Scientist: The target is the S-adenosylmethionine decarboxylase proenzyme from Candidatus Methanosuratincola.

Target sequence: MKELGRHFIFELFGCDPKALDDIQGIEEAMERGALESGLTILGRVFHRFSPQGVTGVLVVAESHVSIHTWPELGYAALDVFTCGKNTDPMKVFSRIAELLKPASNSVVEMKRGVLCAGEVGK

Starting nanobody, numbered sequentially along the chain: QVQLVESGGGLAKPGGSLRLSCVATGTISDISTKGWYRQAPGKDRELVAEIFRSGYTKYADSVKGRFTISRDDAKNAVYLQMSDLKSEDTAVYYCNILARRRRGGTYTAREYWGQGTRVTVSS

A model of the two together, with the target as the first chain:
């Protein structure tokens, strides 16, 4: 079967609370990681919540990169969805991990848009 | 339209010091990251140091404790202070920036490279 895209879902635990609230540092790490992953950045939206926490999305030609942080829990949720064949989403994770310094993490890769040939009747 | 001009390279003795400077010219609205890379003859280009606007820095293991990166956003400049130079530091040093641009309501982020400045550490 041929998938349309790959979706990487990262959990980052035990992160530095100050880094988790650093909207500018998070944005910069995501941008550099996306570039190094072979992604083409088309747009960005980042927001810092009161009293703390960051949500950010990069729109890339290959789909998206997003992050949500909870400084009070030491936790970040990062995801990379790409349809690009010559991409390495782990480099986004590496750059974010260098900044956030998680004590542990997990990753799940989901194949998206898995379609059978001649999909009929769905 | 955006140009990076490196300066401060040259010949140094082992144990010596050099300070590299890079100034971005042209129309730049926002610079995200600044860095220095180097390429020795016959080798791949490698990261030497980078600095985020946030203050985060990263150094290659081979230069930690000897090199210091800094930035001056008012001048669109990045600097590399090199101390305790070794023959292994001989390379062409390239300035690199990641700049953000807004064009007709759209955002892009683009990488720009300097032409390079040569550093030679003679034994």

All structures and binding outcomes here are computer predictions, not measurements.

What happens with E to Y at binder position 50?

Colleague: Predicted binding is greatly reduced. E50, in CDR2, forms salt bridges with the target's R32 and R95, and the tyrosine design has no reliable bound structure. A neutral ring probably cannot replace a carboxylate that pairs with two arginines, so E50 stays.

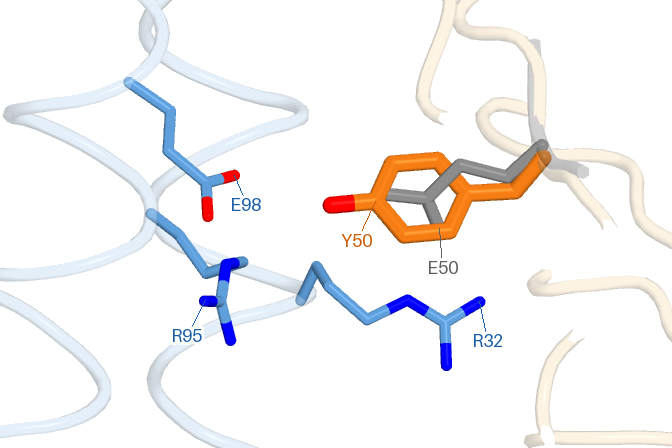
E to Y at binder position 50, with the old side chain gray, the new one orange, and target residues R32, R95 and E98 blue. Only one of the repeated predictions is pictured each time, with dashes for its possible hydrogen bonds; a bond that most other predictions lack is treated as absent in the text.

Scientist: What about Y to S at position 56?

Colleague: The calculation strongly disfavors it. Y56 in CDR2 rests against the target's E98 and L99. The serine design cannot be placed with confidence, but so short a side chain would presumably leave that surface uncovered.

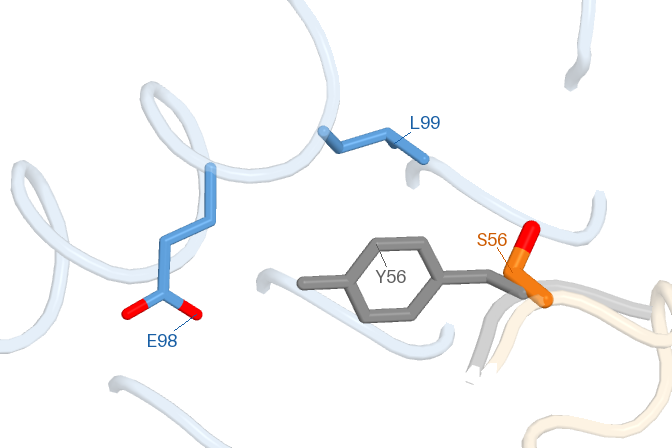
Y to S at position 56, overlaid on the parent's pose beside target E98 and L99.

Scientist: And Y to R at position 107, in CDR3?

Colleague: That design is predicted to bind far worse. Y107 hydrogen-bonds to target E31 and lies against I41, G43 and R44. No dependable pose emerges with arginine, which removes the ring and may bring an unwelcome positive charge near R44.

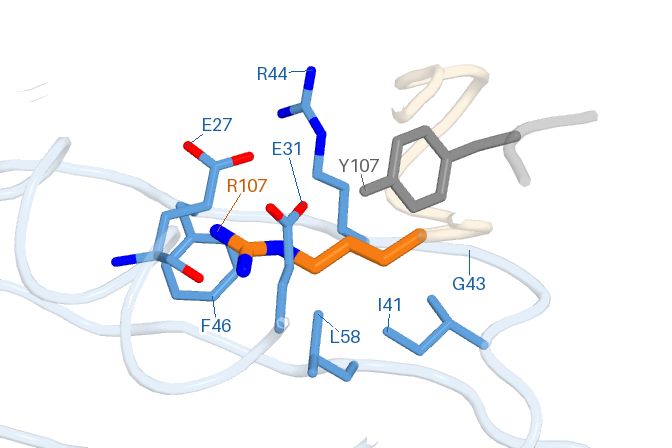
Y to R at position 107, overlaid on the parent's pose, with target residues including E31, I41, G43 and R44.

Scientist: How does K to I at position 58 fare?

Colleague: Predicted binding falls sharply. K58 in CDR2 packs against target E98 and forms a salt bridge with it, although it also sits near the positive R95. The new contacts are uncertain, but losing the bridge seems to cost more than relieving any repulsion gains.

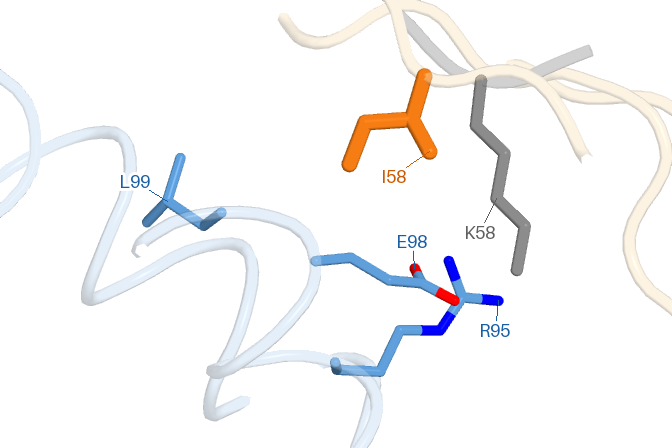
K to I at position 58, with target R95, E98 and L99.

Scientist: What does S to T at position 54 do?

Colleague: It is heavily disfavored by the calculation. S54 in CDR2 touches target Q24 and hydrogen-bonds to E28 through both backbone and side chain. The threonine design has no trustworthy pose. Since it retains a hydroxyl, the likely trouble is a lack of room for its extra methyl group.

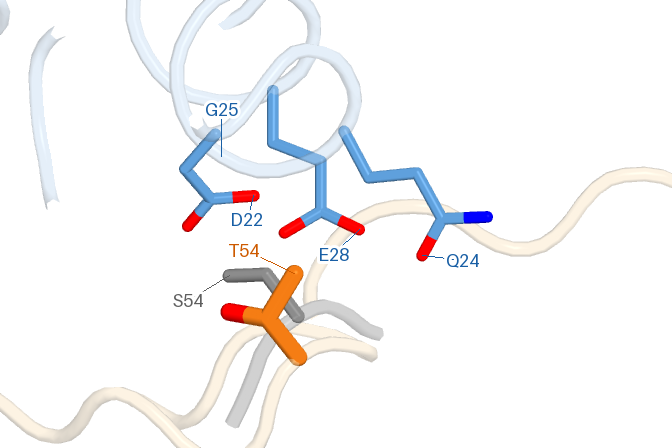
S to T at position 54, with target D22, Q24, G25 and E28.

Scientist: And F to M at position 52?

Colleague: Predicted binding is reduced. F52 in CDR2 lies against E28 and A29 on a target helix. How the methionine design sits is unclear, though a flexible chain may cover that patch less well than a flat, rigid ring.

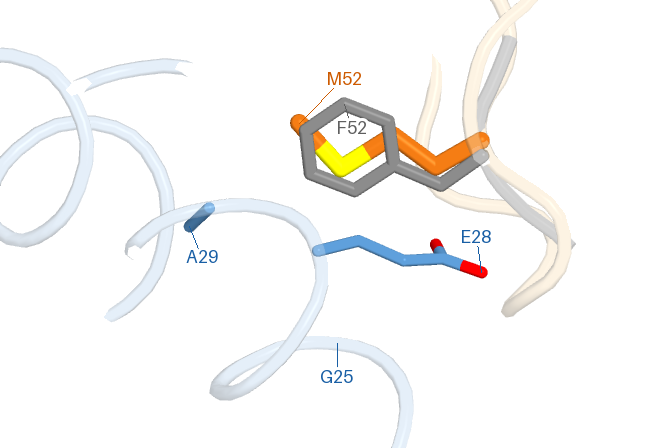
F to M at position 52, with target G25, E28 and A29.

Scientist: What about S to Y at position 54?

Colleague: This design is predicted to bind much worse. Serine fits against the target's Q24 and E28, whereas tyrosine yields no convincing complex. Together with the threonine result, that suggests a tight space where added bulk is poorly tolerated.

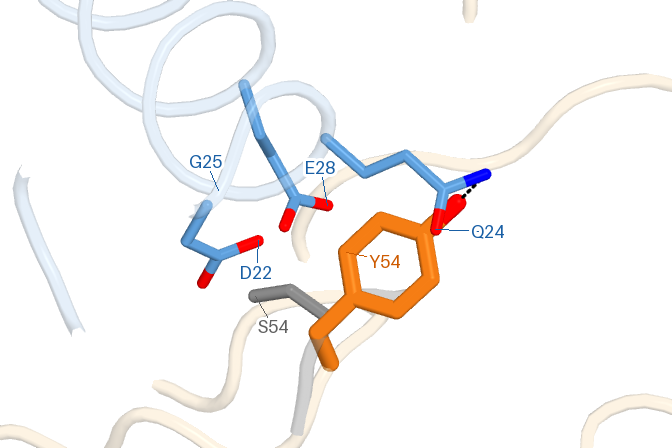
S to Y at position 54, with target D22, Q24, G25 and E28.

Scientist: In CDR1, what comes of T to Y at position 33?

Colleague: Predicted binding is essentially unchanged. T33 only grazes target E28 and R32. Tyrosine packs against R32, but the binder's F52 loses its contact with target A29, so gain and loss may cancel. The starting nanobody remains the parent sequence.

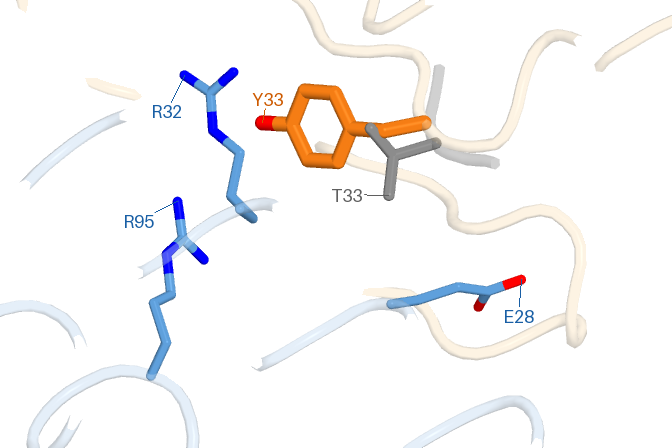
T to Y at position 33, with target E28, R32 and R95.

Scientist: And T to I at position 57?

Colleague: The calculation favors it. Neither residue at this CDR2 position makes a lasting contact with the target, so direct contacts do not explain the result. The binder's T33 now packs against target R32, which may reflect an indirect adjustment. I57 joins the parent sequence.

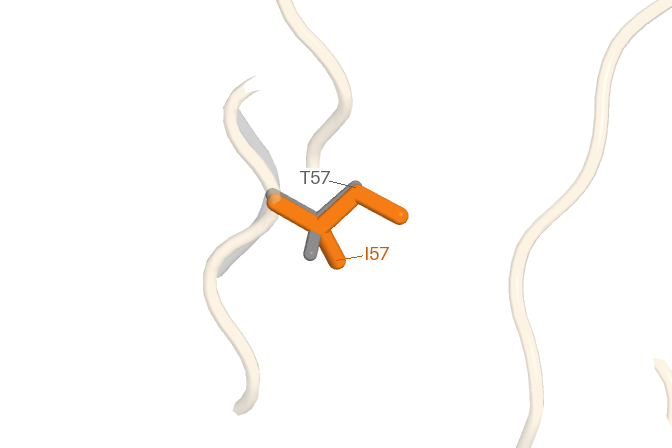
T to I at position 57, with no target residue near enough to draw.

Scientist: On that parent sequence, what does Y to I at position 107 do?

Colleague: It greatly reduces predicted binding. Here Y107 spans target I41, L42, G43 and R44 and hydrogen-bonds to E31. The isoleucine design has no reliable placement. Hydrophobic character alone appears insufficient, perhaps because a short, branched chain cannot lie along the target strand as a ring does.

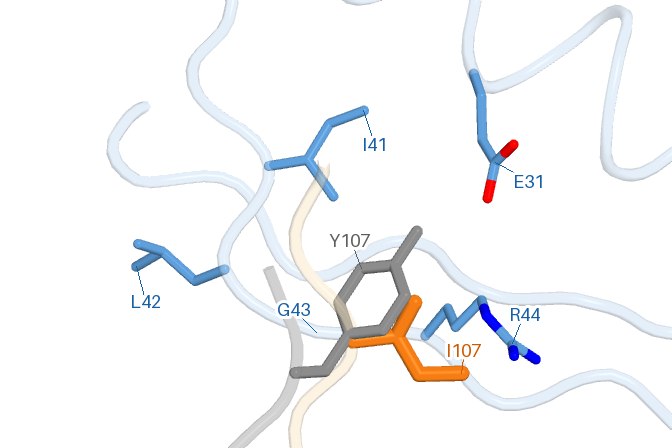
Y to I at position 107, overlaid on the parent's pose beside target E31 and I41 through R44.

Scientist: How about F to Y at position 52?

Colleague: The design is predicted to bind worse. Tyrosine keeps the packing against target E28 and A29 and adds a hydrogen bond to R95, while binder Y56 gains one to the backbone of target E98. Binder T33 loses its contact with target R32. These changes do not clearly explain the decline, though the cost of taking a hydroxyl out of water could contribute.

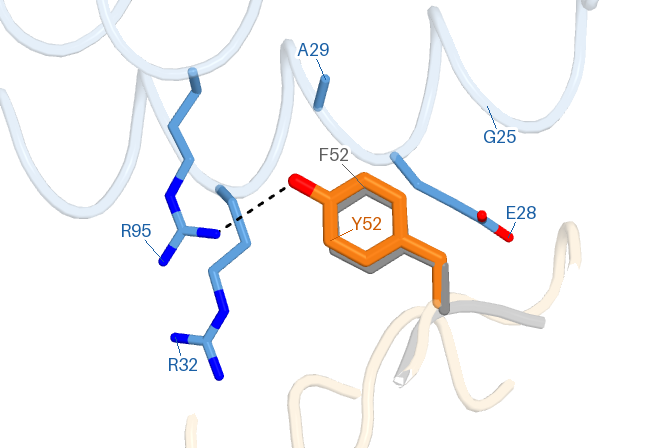
F to Y at position 52, with target G25, E28, A29, R32 and R95.

Scientist: And Y to F at position 107?

Colleague: It is disfavored by the calculation. Phenylalanine still lies against target G43 and R44, and its backbone hydrogen-bonds to that of L42. However, the bond to E31 and the packing against I41 and L42 disappear, as does binder T33's contact with target R32. The setback is milder than with arginine or isoleucine, suggesting that the ring does much of the work and the hydroxyl adds to it.

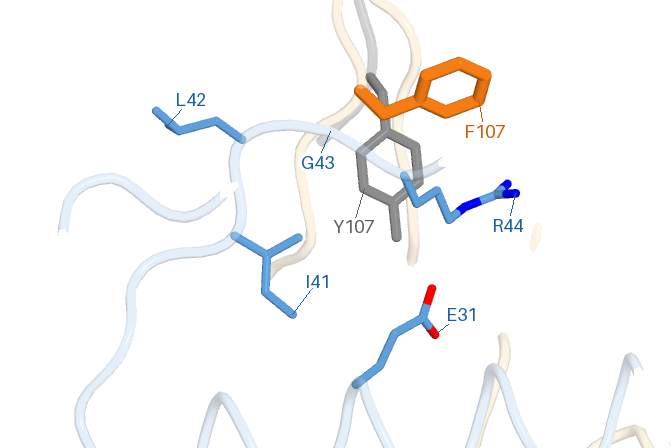
Y to F at position 107, with target E31 and I41 through R44.

Scientist: What happens with L to I at position 98, in CDR3?

Colleague: Predicted binding is improved. Leucine touches E31, R32 and L35 on the target helix, and isoleucine keeps the latter two. Binder T33 loses its packing against target R32, while binder R100 no longer sits close to target R44. Less repulsion between those arginines, or a better hydrophobic fit, could account for the gain. I98 is carried forward with I57.

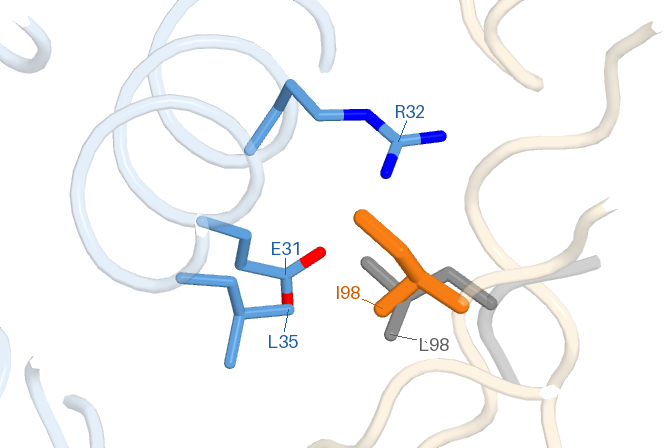
L to I at position 98, with target E31, R32 and L35.

Scientist: What about S to A at position 54?

Colleague: That design is predicted to bind better. Alanine gives up the side-chain hydrogen bond to target E28 but keeps the backbone one and the contact with Q24. Binder S32 now packs against target E28, and binder Y56 both touches and hydrogen-bonds to target D22, although binder Y107 loses target I41. Given the threonine and tyrosine results, small size seems to matter more than a hydroxyl, perhaps letting the loop settle closer. A54 enters the parent sequence.

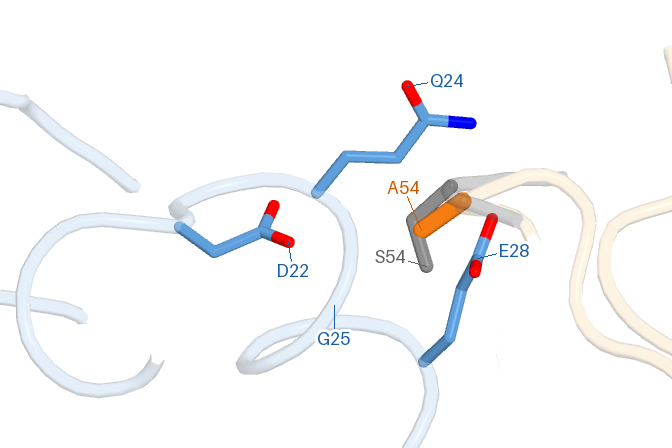
S to A at position 54, with target D22, Q24, G25 and E28.

Scientist: With those edits in place, how does F to Y at position 52 fare?

Colleague: Predicted binding is again reduced. Both rings rest against target E28 and A29, and this time the hydroxyl makes no hydrogen bond to the target. Binder Y107 regains target I41, so lost contacts are no explanation. The result in two backgrounds suggests a preference for a nonpolar ring, and F52 stays.

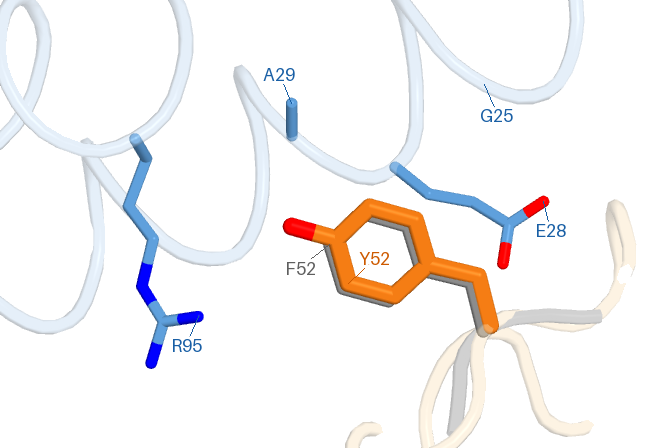
F to Y at position 52, with target G25, E28, A29 and R95.

Scientist: And I to R at position 98?

Colleague: The calculation disfavors it by a wide margin. In the current parent sequence, I98 packs against target E31, R32 and L35, while the arginine design has no credible pose. A long, positive side chain probably suits neither the hydrophobic L35 nor the like-charged R32.

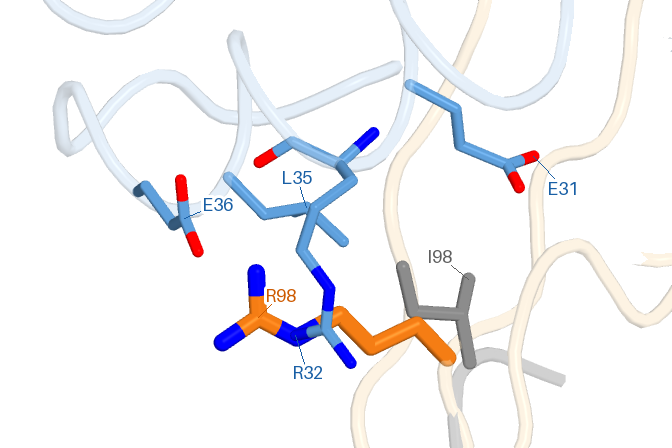
I to R at position 98, overlaid on the parent's pose beside target E31, R32, L35 and E36.

Scientist: What does A to S at position 109 do?

Colleague: It leaves predicted binding about the same. In CDR3, serine keeps alanine's packing against target E31 and I41 and adds hydrogen bonds to E31 and R44. Binder R100 gains contact with target E27 but replaces binder R102 near the positive target R44, and binder T106 takes over from Y107 against target G43. The new bonds may only repay those lost with water. A109 stays.

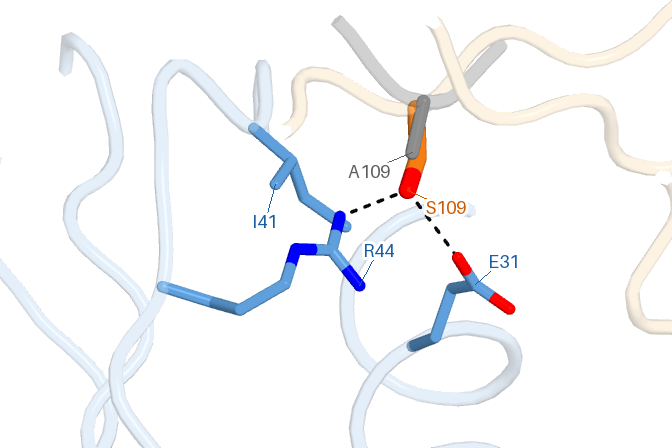
A to S at position 109, with target E31, I41 and R44.

Scientist: Which design is best overall?

Colleague: The one combining T to I at position 57, L to I at position 98 and S to A at position 54. It is predicted to bind far better than the starting nanobody, with a confidently modelled interface.

Final sequence: QVQLVESGGGLAKPGGSLRLSCVATGTISDISTKGWYRQAPGKDRELVAEIFRAGYIKYADSVKGRFTISRDDAKNAVYLQMSDLKSEDTAVYYCNIIARRRRGGTYTAREYWGQGTRVTVSS

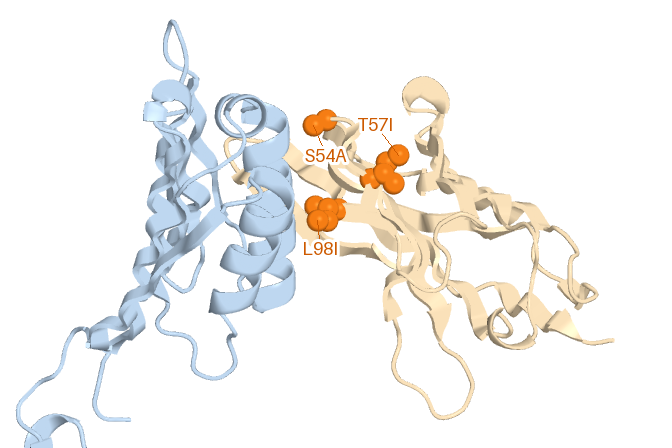
The final complex, with the target pale blue, the binder pale orange and the side chains that differ from the start as orange spheres.

Scientist: So what does this target want from a binder?

Colleague: The predictions favor matching the charges on its helices. Binder E50 pairs with target R32 and R95, and binder K58 with target E98, and the neutral replacement tried at each is strongly disfavored. In the model, binder E111 and N96 also engage target R32, binder R100 bridges to target E27 and E31, and binder S32 hydrogen-bonds to E31, though no edit tests those positions.

Around these charges, the predictions favor particular shapes on the binder: phenylalanine at 52 against the helix, tyrosine at 56 reaching target D22, G25 and L99, and tyrosine at 107 along target G43 and R44. Position 54 does best with a small alanine, and 98 with a hydrophobic isoleucine beside target L35. Isoleucine at 57 helps without steady contact.

They argue against adding bulk at 54, removing any of those three rings, or placing arginine at 98. Extra hydrogen bonds are no guarantee either: those added at 52 and 109 bring no gain in predicted binding, while the favored edit at 54 gives one up at that position.